The target was an ArsR family transcriptional regulator from Gammaproteobacteria: MFALKGVLRADTQEKILIYLLTRESGYGSEIAAFYSVAVNPVQKQLARLESDGVVVSHLVGKVRVFQLNPRYPFLEPLKLLLKAALNAYPPALSQALLIKRTRPRQAGKPLVAARTTEE

The starting binder was an antibody Fv: VH: QVQLVQSGAEVKKPGSSVKVSCKASGGTLSYDMVHWVRQAPGQGLEWMGIIFFPSGSAYYNQRFKGRVTITADESTSTAYMELSSLRSEDTAVYYCARQDGSEDSDKGMDVWGQGTLVTVSS VL: DIVMTQTPLSLSVTPGQPASISCRSSQSLDEDGLDIFLHWYLQKPGQSPQLLIYEDSNRFSGVPDRFSGSGSGTDFTLKISRVEAEDVGVYYCMQKLQILLTFGQGTKLEIK

Predicted structure:
Amino acid sequence: MFALKGVLRADTQEKILIYLLTRESGYGSEIAAFYSVAVNPVQKQLARLESDGVVVSHLVGKVRVFQLNPRYPFLEPLKLLLKAALNAYPPALSQALLIKRTRPRQAGKPLVAARTTEE
Amino acid sequence: QVQLVQSGAEVKKPGSSVKVSCKASGGTLSYDMVHWVRQAPGQGLEWMGIIFFPSGSAYYNQRFKGRVTITADESTSTAYMELSSLRSEDTAVYYCARQDGSEDSDKGMDVWGQGTLVTVSS
Amino acid sequence: DIVMTQTPLSLSVTPGQPASISCRSSQSLDEDGLDIFLHWYLQKPGQSPQLLIYEDSNRFSGVPDRFSGSGSGTDFTLKISRVEAEDVGVYYCMQKLQILLTFGQGTKLEIK
Repeated sequence: MFALKGVLRADTQEKILIYLLTRESGYGSEIAAFYSVAVNPVQKQLARLESDGVVVSHLVGKVRVFQLNPRYPFLEPLKLLLKAALNAYPPALSQALLIKRTRPRQAGKPLVAARTTEE
Repeated sequence: QVQLVQSGAEVKKPGSSVKVSCKASGGTLSYDMVHWVRQAPGQGLEWMGIIFFPSGSAYYNQRFKGRVTITADESTSTAYMELSSLRSEDTAVYYCARQDGSEDSDKGMDVWGQGTLVTVSS
Repeated sequence: DIVMTQTPLSLSVTPGQPASISCRSSQSLDEDGLDIFLHWYLQKPGQSPQLLIYEDSNRFSGVPDRFSGSGSGTDFTLKISRVEAEDVGVYYCMQKLQILLTFGQGTKLEIK
């Protein structure tokens, strides 16, 4: 459950900013996969956050990797707000965000998830 | 230009399973998503699920009640869809479709496989 | 689930005449009023679906400019200014706002 409703324009912005705070960098489909959400809204909000100077990006191969903009004038207040929101999350979500992947994604390794989208 | 080539048509008996493959050529799927969409004879398009190649995570339409498993083999740029406990109403053409995850703007499912006819009959 | 409703379900058009297909969603397809997560697909007879219009109004590569999309909120329209024989097929709207994708029922376009 996300905590910045009414402050941020979209839940997708909170998802992105929390991801970049906790995991340092990410690209659109990676972030969408983490939260199990549609990629389109994530890519649109990343582009807007970059246009407004909140995040920056660079190309790594075929993907554009984003991070919080170290020159954003309100970066430190923003991080404090995001940390407060993170502390209000259910423990399972907070823990998943704080656990960085410790292994590279391995070629040929299938991930079989019997996950269904709830109605 | 990425192209998706699916495995050939299959005839199955009720209660069995089918596994359809979807192989990319002319590029990689490493940053992309692959959707599975089916179309029963004379009917519209029905979304079955998605796999995110970056993570290997999959999500499913709940109407299939756990009968669908979608997997990926990144080393061969191949996605798989397995449908179990087949029924006659599962007779359909099954499509895979790539969604490009490497672009800043999302163009939806821009590359489709040729389709795989699965016929379920006794 | 976001329900997508198309009208008409079937359309017969004299070549050279315009055609219009309506799509309505059960909830708004824009996030914060700026982007529209609505796409149009064409499935020609015997073929796989192909992307026609993305994000409401953008033509995919190779799509003729006689095709245009428009709409907002929950009401969307695909227009063909002059129908040609190659336009025959079934047209689907689809929402991509949620991870669970849903299609309209399809609109079959035929030539009189």

The site centred on a target helix carrying Asn40, Gln43, Lys44 and Arg48, flanked by an alanine- and valine-rich patch and by target Arg9 and Lys62. Numbering ran sequentially along each chain. No binder was made or tested; all structures and binding effects were predicted. Each trial modified the best design so far, called the template.

Trial 1 put tyrosine in place of heavy-chain Ser102, which touched target Lys62, and phenylalanine in place of light-chain Ile99, which lay against target Ser36 and Val37. The variant was expected to bind far more weakly than the template. It could not be placed reliably on the target, so crowding by either ring remained conjecture.

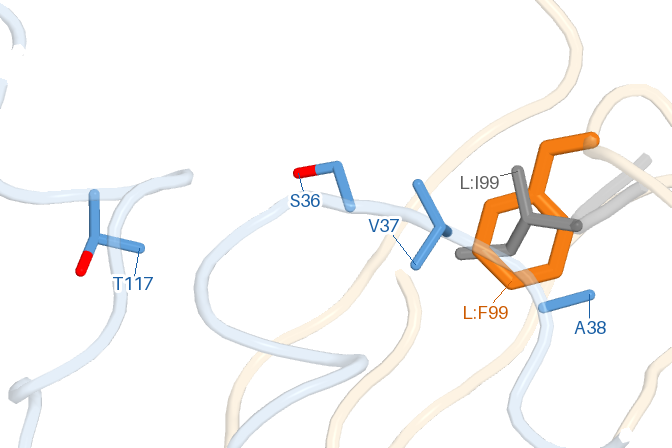
Phenylalanine (orange) in place of light-chain Ile99 (gray), with target Ser36, Val37 and Ala38 (blue). These views use one predicted model apiece and draw its polar contacts as dashes; the text goes by what most predictions agree on, which may be fewer bonds.

Trial 2 put phenylalanine in place of light-chain Gln98, which grazed target Ala38. The mutation pushed predicted binding downward. No dependable model of the complex emerged to explain why.

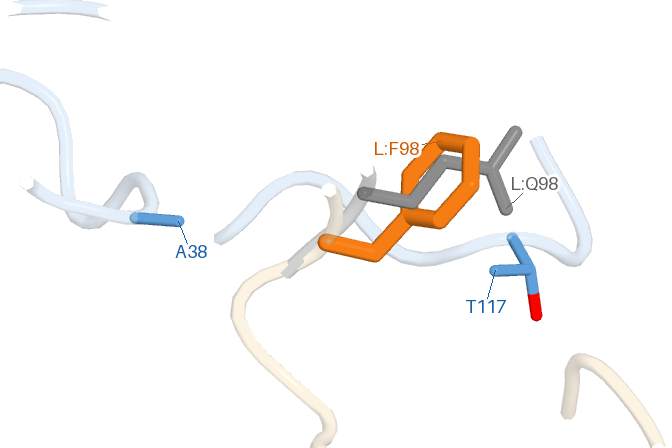
Phenylalanine in place of light-chain Gln98, with target Ala38 and Thr117.

Trial 3 put tyrosine in place of heavy-chain Asp106, a CDR-H3 residue hydrogen-bonded to target Asn40. Binding was expected to increase, and the variant became the template. The tyrosine bonded to the same asparagine through its own backbone, and the binder shifted, bringing heavy-chain Ser105 to target Gln43 and light-chain Leu34 to target Lys44. This new seating may have outweighed the contacts lost elsewhere.

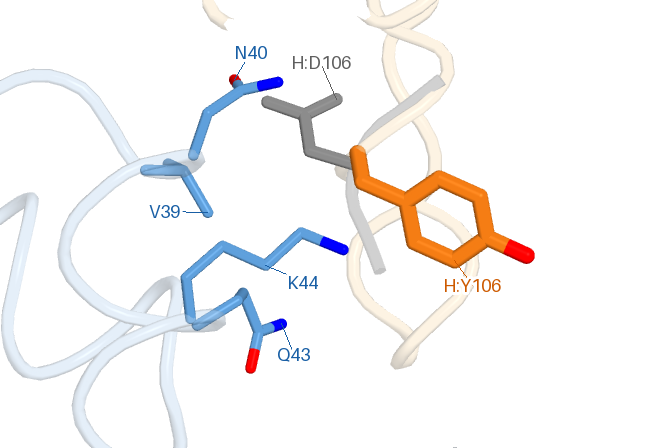
Tyrosine in place of heavy-chain Asp106, with target Asn40, Gln43 and Lys44.

Trial 4 combined lysine in place of heavy-chain Gly101, which brushed target Ser29, Gln43, Lys62 and Val63, with glutamate in place of light-chain Leu34, which rested on target Lys44 and Arg48. The pair left predicted affinity about as it was, and the template stood. The binder shifted, the lysine met target Lys62, and the glutamate formed salt bridges with target Arg9 and Arg48. Heavy-chain Asp32 and Asp100 lost their bridges to target Lys62, possibly cancelling those gains.

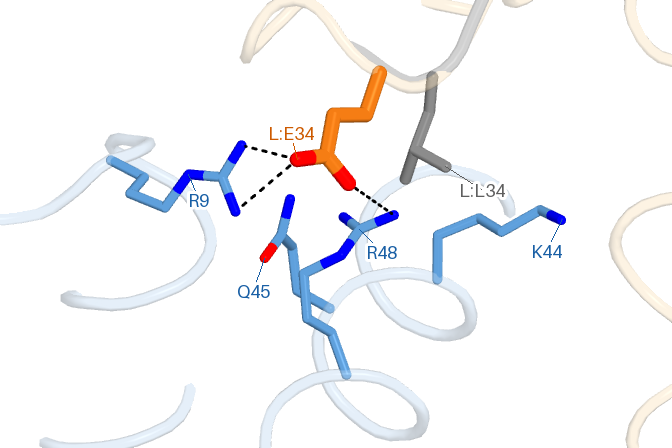
Glutamate in place of light-chain Leu34, with target Arg9, Lys44 and Arg48.

Trial 5 put arginine in place of heavy-chain Ser102, which contacted target Gln43 and Lys62, and aspartate in place of light-chain Glu55, the salt-bridge partner of target Lys44. This was a large predicted loss for binding, with no trustworthy structure. The arginine may have been repelled by target Lys62, or the shorter acid may have missed its partner.

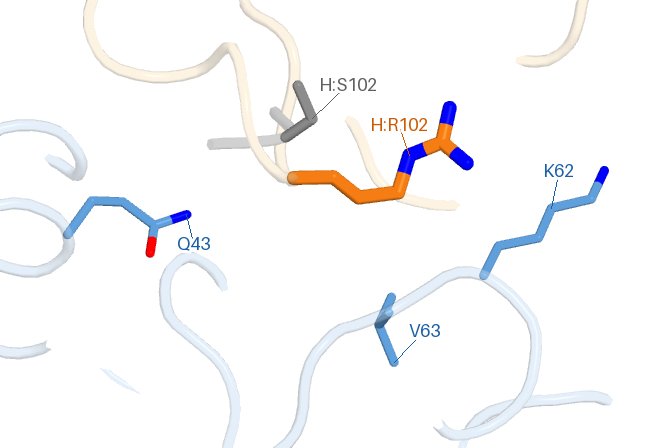
Arginine in place of heavy-chain Ser102, with target Gln43, Lys62 and Val63.

Trial 6 put aspartate in place of the same heavy-chain Ser102, and leucine in place of light-chain Ile99, beside target Ser36 and Val37. With both present, the binder was predicted to underperform the template. The leucine kept those neighbours, while the aspartate reached target Val63 and bonded to the backbone of target Arg64. Heavy-chain salt bridges to target Lys62 disappeared, a plausible cost.

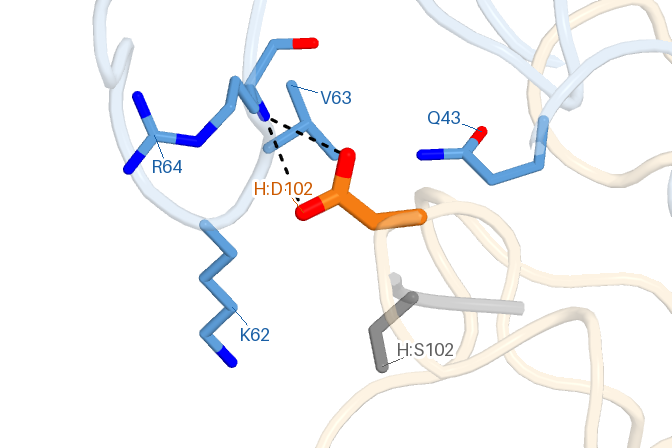
Aspartate in place of heavy-chain Ser102, with target Lys62, Val63 and Arg64.

Trial 7 paired asparagine in place of heavy-chain Ser57, which had no lasting target contact, with glycine in place of light-chain Ile36, which touched target Lys44. The variant was expected to bind more tightly and became the template. The longer asparagine reached the backbone of target Ala33 with a hydrogen bond. The glycine made little contact, but the backbone of neighbouring light-chain Asp35 bonded to target Lys44. Either mutation could have been responsible.

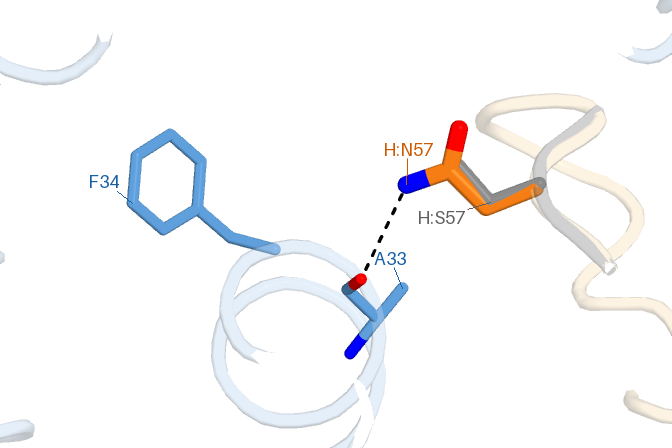
Asparagine in place of heavy-chain Ser57, with target Ala33 and Phe34 and the earlier binder overlaid on the new pose.

Trial 8 put tryptophan in place of heavy-chain Asp100, which formed a salt bridge with target Lys62. The mutation drove predicted binding downward. The tryptophan found no steady partner, suggesting that a useful charge pair had been given up with nothing in return.

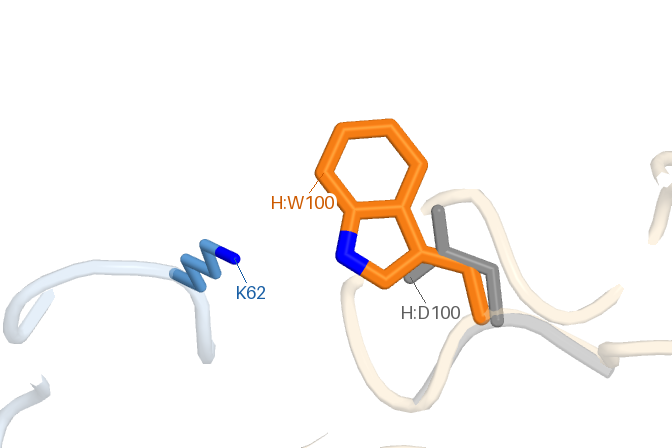
Tryptophan in place of heavy-chain Asp100, with target Lys62.

Trial 9 put valine in place of heavy-chain Phe53, which lacked stable target contact, and methionine in place of heavy-chain Gly101, which skimmed target Ser29, Gln43 and Val63. Binding was expected to decrease relative to the template. The methionine packed against target Tyr27, Ser29 and Val63, and the valine remained unengaged. These contacts did not explain the decline.

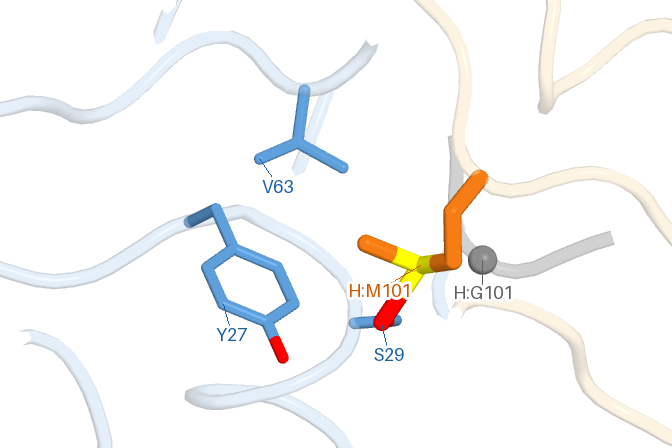
Methionine in place of heavy-chain Gly101, with target Tyr27, Ser29 and Val63.

Trial 10 combined tyrosine in place of heavy-chain Phe52, which covered target Ala32, Ala33 and Val39, with leucine in place of light-chain Ile99, still against target Ser36 and Val37. The pair improved predicted affinity and was carried forward. The tyrosine stayed on both alanines and added a hydrogen bond to the backbone of target Val37, while the leucine settled on target Val37 and Ala38. The added hydroxyl was a plausible contributor, although neither mutation was tried alone.

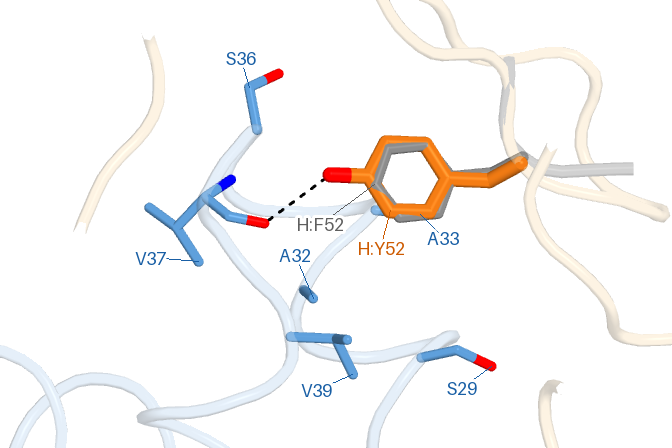
Tyrosine in place of heavy-chain Phe52, with target Ala32, Ala33, Val37 and Val39.

Trial 11 put aspartate in place of heavy-chain Tyr106, by then lying on target Gln43 and Lys44, and tyrosine in place of light-chain Leu97, which grazed target Ala38 and Pro41. This was a large loss for computed binding. The binder shifted, the aspartate contacted target Asn40 and Gln43, and the new tyrosine stayed peripheral. Losing the heavy-chain ring probably contributed, in keeping with trial 3.

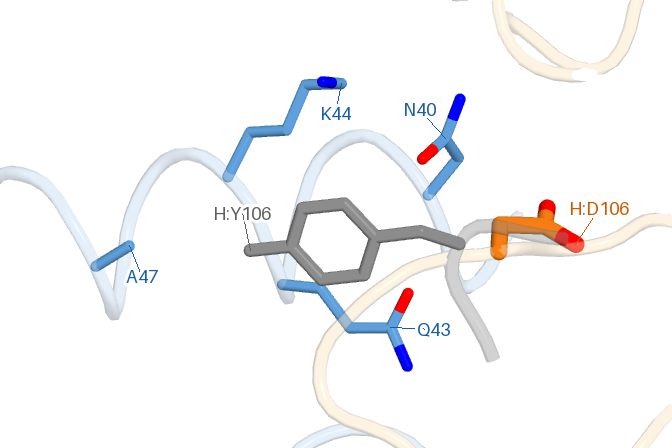
Aspartate in place of heavy-chain Tyr106, with target Asn40, Gln43 and Lys44.

Trial 12 put phenylalanine in place of heavy-chain Asn57, bonded to the backbone of target Ala33, and glutamine in place of light-chain Lys96, which leaned on target Asn40. With these mutations, the binder was predicted to roughly match the template, which was retained. In a shifted pose, the ring touched target Ala33, Ser36 and Pro110, and the glutamine hydrogen-bonded to target Asn40. The exchanges of packing and hydrogen bonding apparently balanced.

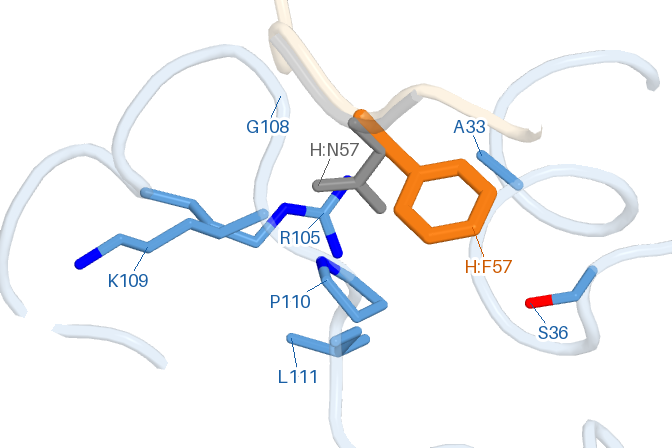
Phenylalanine in place of heavy-chain Asn57, with target Ala33, Ser36 and Pro110 and the earlier binder overlaid on the new pose.

Trial 13 put tryptophan in place of heavy-chain Gly101, loosely bordered by target Ser29, Gln43, Lys62 and Val63. The variant was expected to bind much more weakly than the template. The tryptophan packed only against target Tyr27. Its rigid bulk may have strained the loop, whereas flexible lysine had been tolerated alongside another mutation in trial 4.

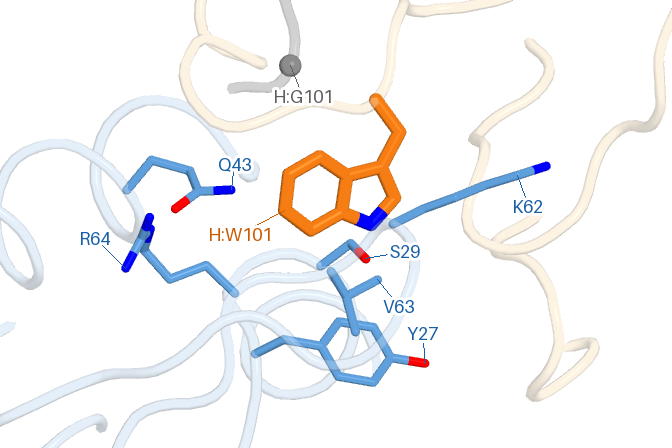
Tryptophan in place of heavy-chain Gly101, with target Tyr27, Ser29, Lys62 and Val63.

Trial 14 put glutamine in place of heavy-chain Glu103, salt-bridged to target Arg64, and aspartate in place of light-chain Phe37, which covered target Asn40, Pro41 and Lys44. Together they pushed predicted binding sharply downward. The glutamine contacted target Gln43, Arg64 and Phe66, and the aspartate paired with target Lys44. These contacts presumably could not replace the lost salt bridge and aromatic packing.

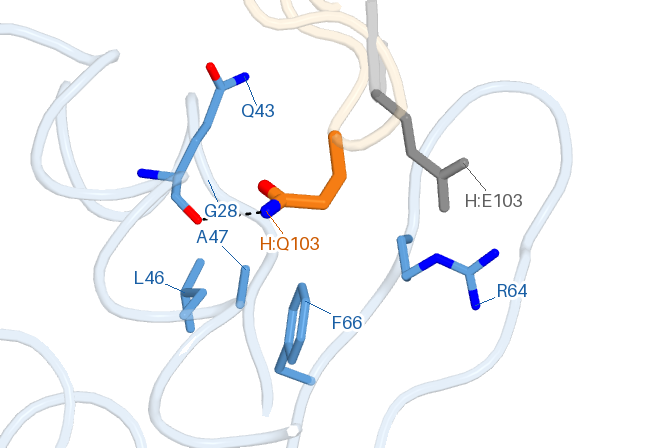
Glutamine in place of heavy-chain Glu103, with target Gln43, Arg64 and Phe66.

The best design came from trial 10 and was predicted to bind far better than the start. It carried heavy-chain Tyr52, Asn57 and Tyr106 with light-chain Gly36 and Leu99: VH: QVQLVQSGAEVKKPGSSVKVSCKASGGTLSYDMVHWVRQAPGQGLEWMGIIYFPSGNAYYNQRFKGRVTITADESTSTAYMELSSLRSEDTAVYYCARQDGSEDSYKGMDVWGQGTLVTVSS VL: DIVMTQTPLSLSVTPGQPASISCRSSQSLDEDGLDGFLHWYLQKPGQSPQLLIYEDSNRFSGVPDRFSGSGSGTDFTLKISRVEAEDVGVYYCMQKLQLLLTFGQGTKLEIK

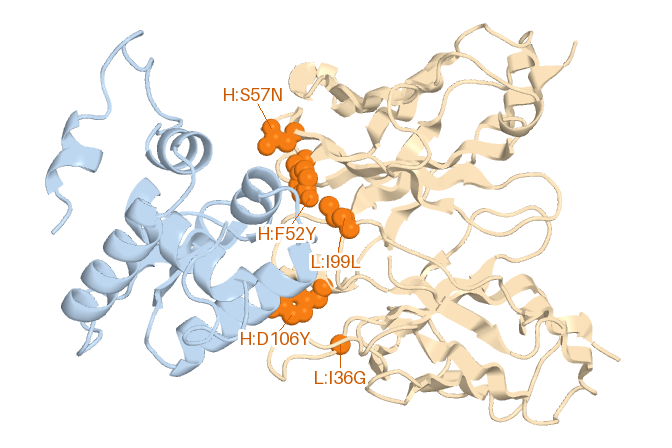
The final complex, with the target pale blue, the binder pale orange and side chains differing from the start as orange spheres.

Overall, the predictions favored aromatic side chains against the target's central helix, from heavy-chain Tyr106 and probably light-chain Phe37. Heavy-chain Tyr52 and Asn57 supplied hydrogen bonds to exposed target backbone, though each arrived with a second mutation. Acids matched the target's basic residues: heavy-chain Asp32 and Asp100 met target Lys62, heavy-chain Glu103 met target Arg64, and light-chain Glu55 and Asp32 met target Lys44 and Arg48, respectively. The predictions disfavored tryptophan at heavy-chain positions 100 and 101, phenylalanine at light-chain position 98, and every combination tried that replaced the small heavy-chain Ser102.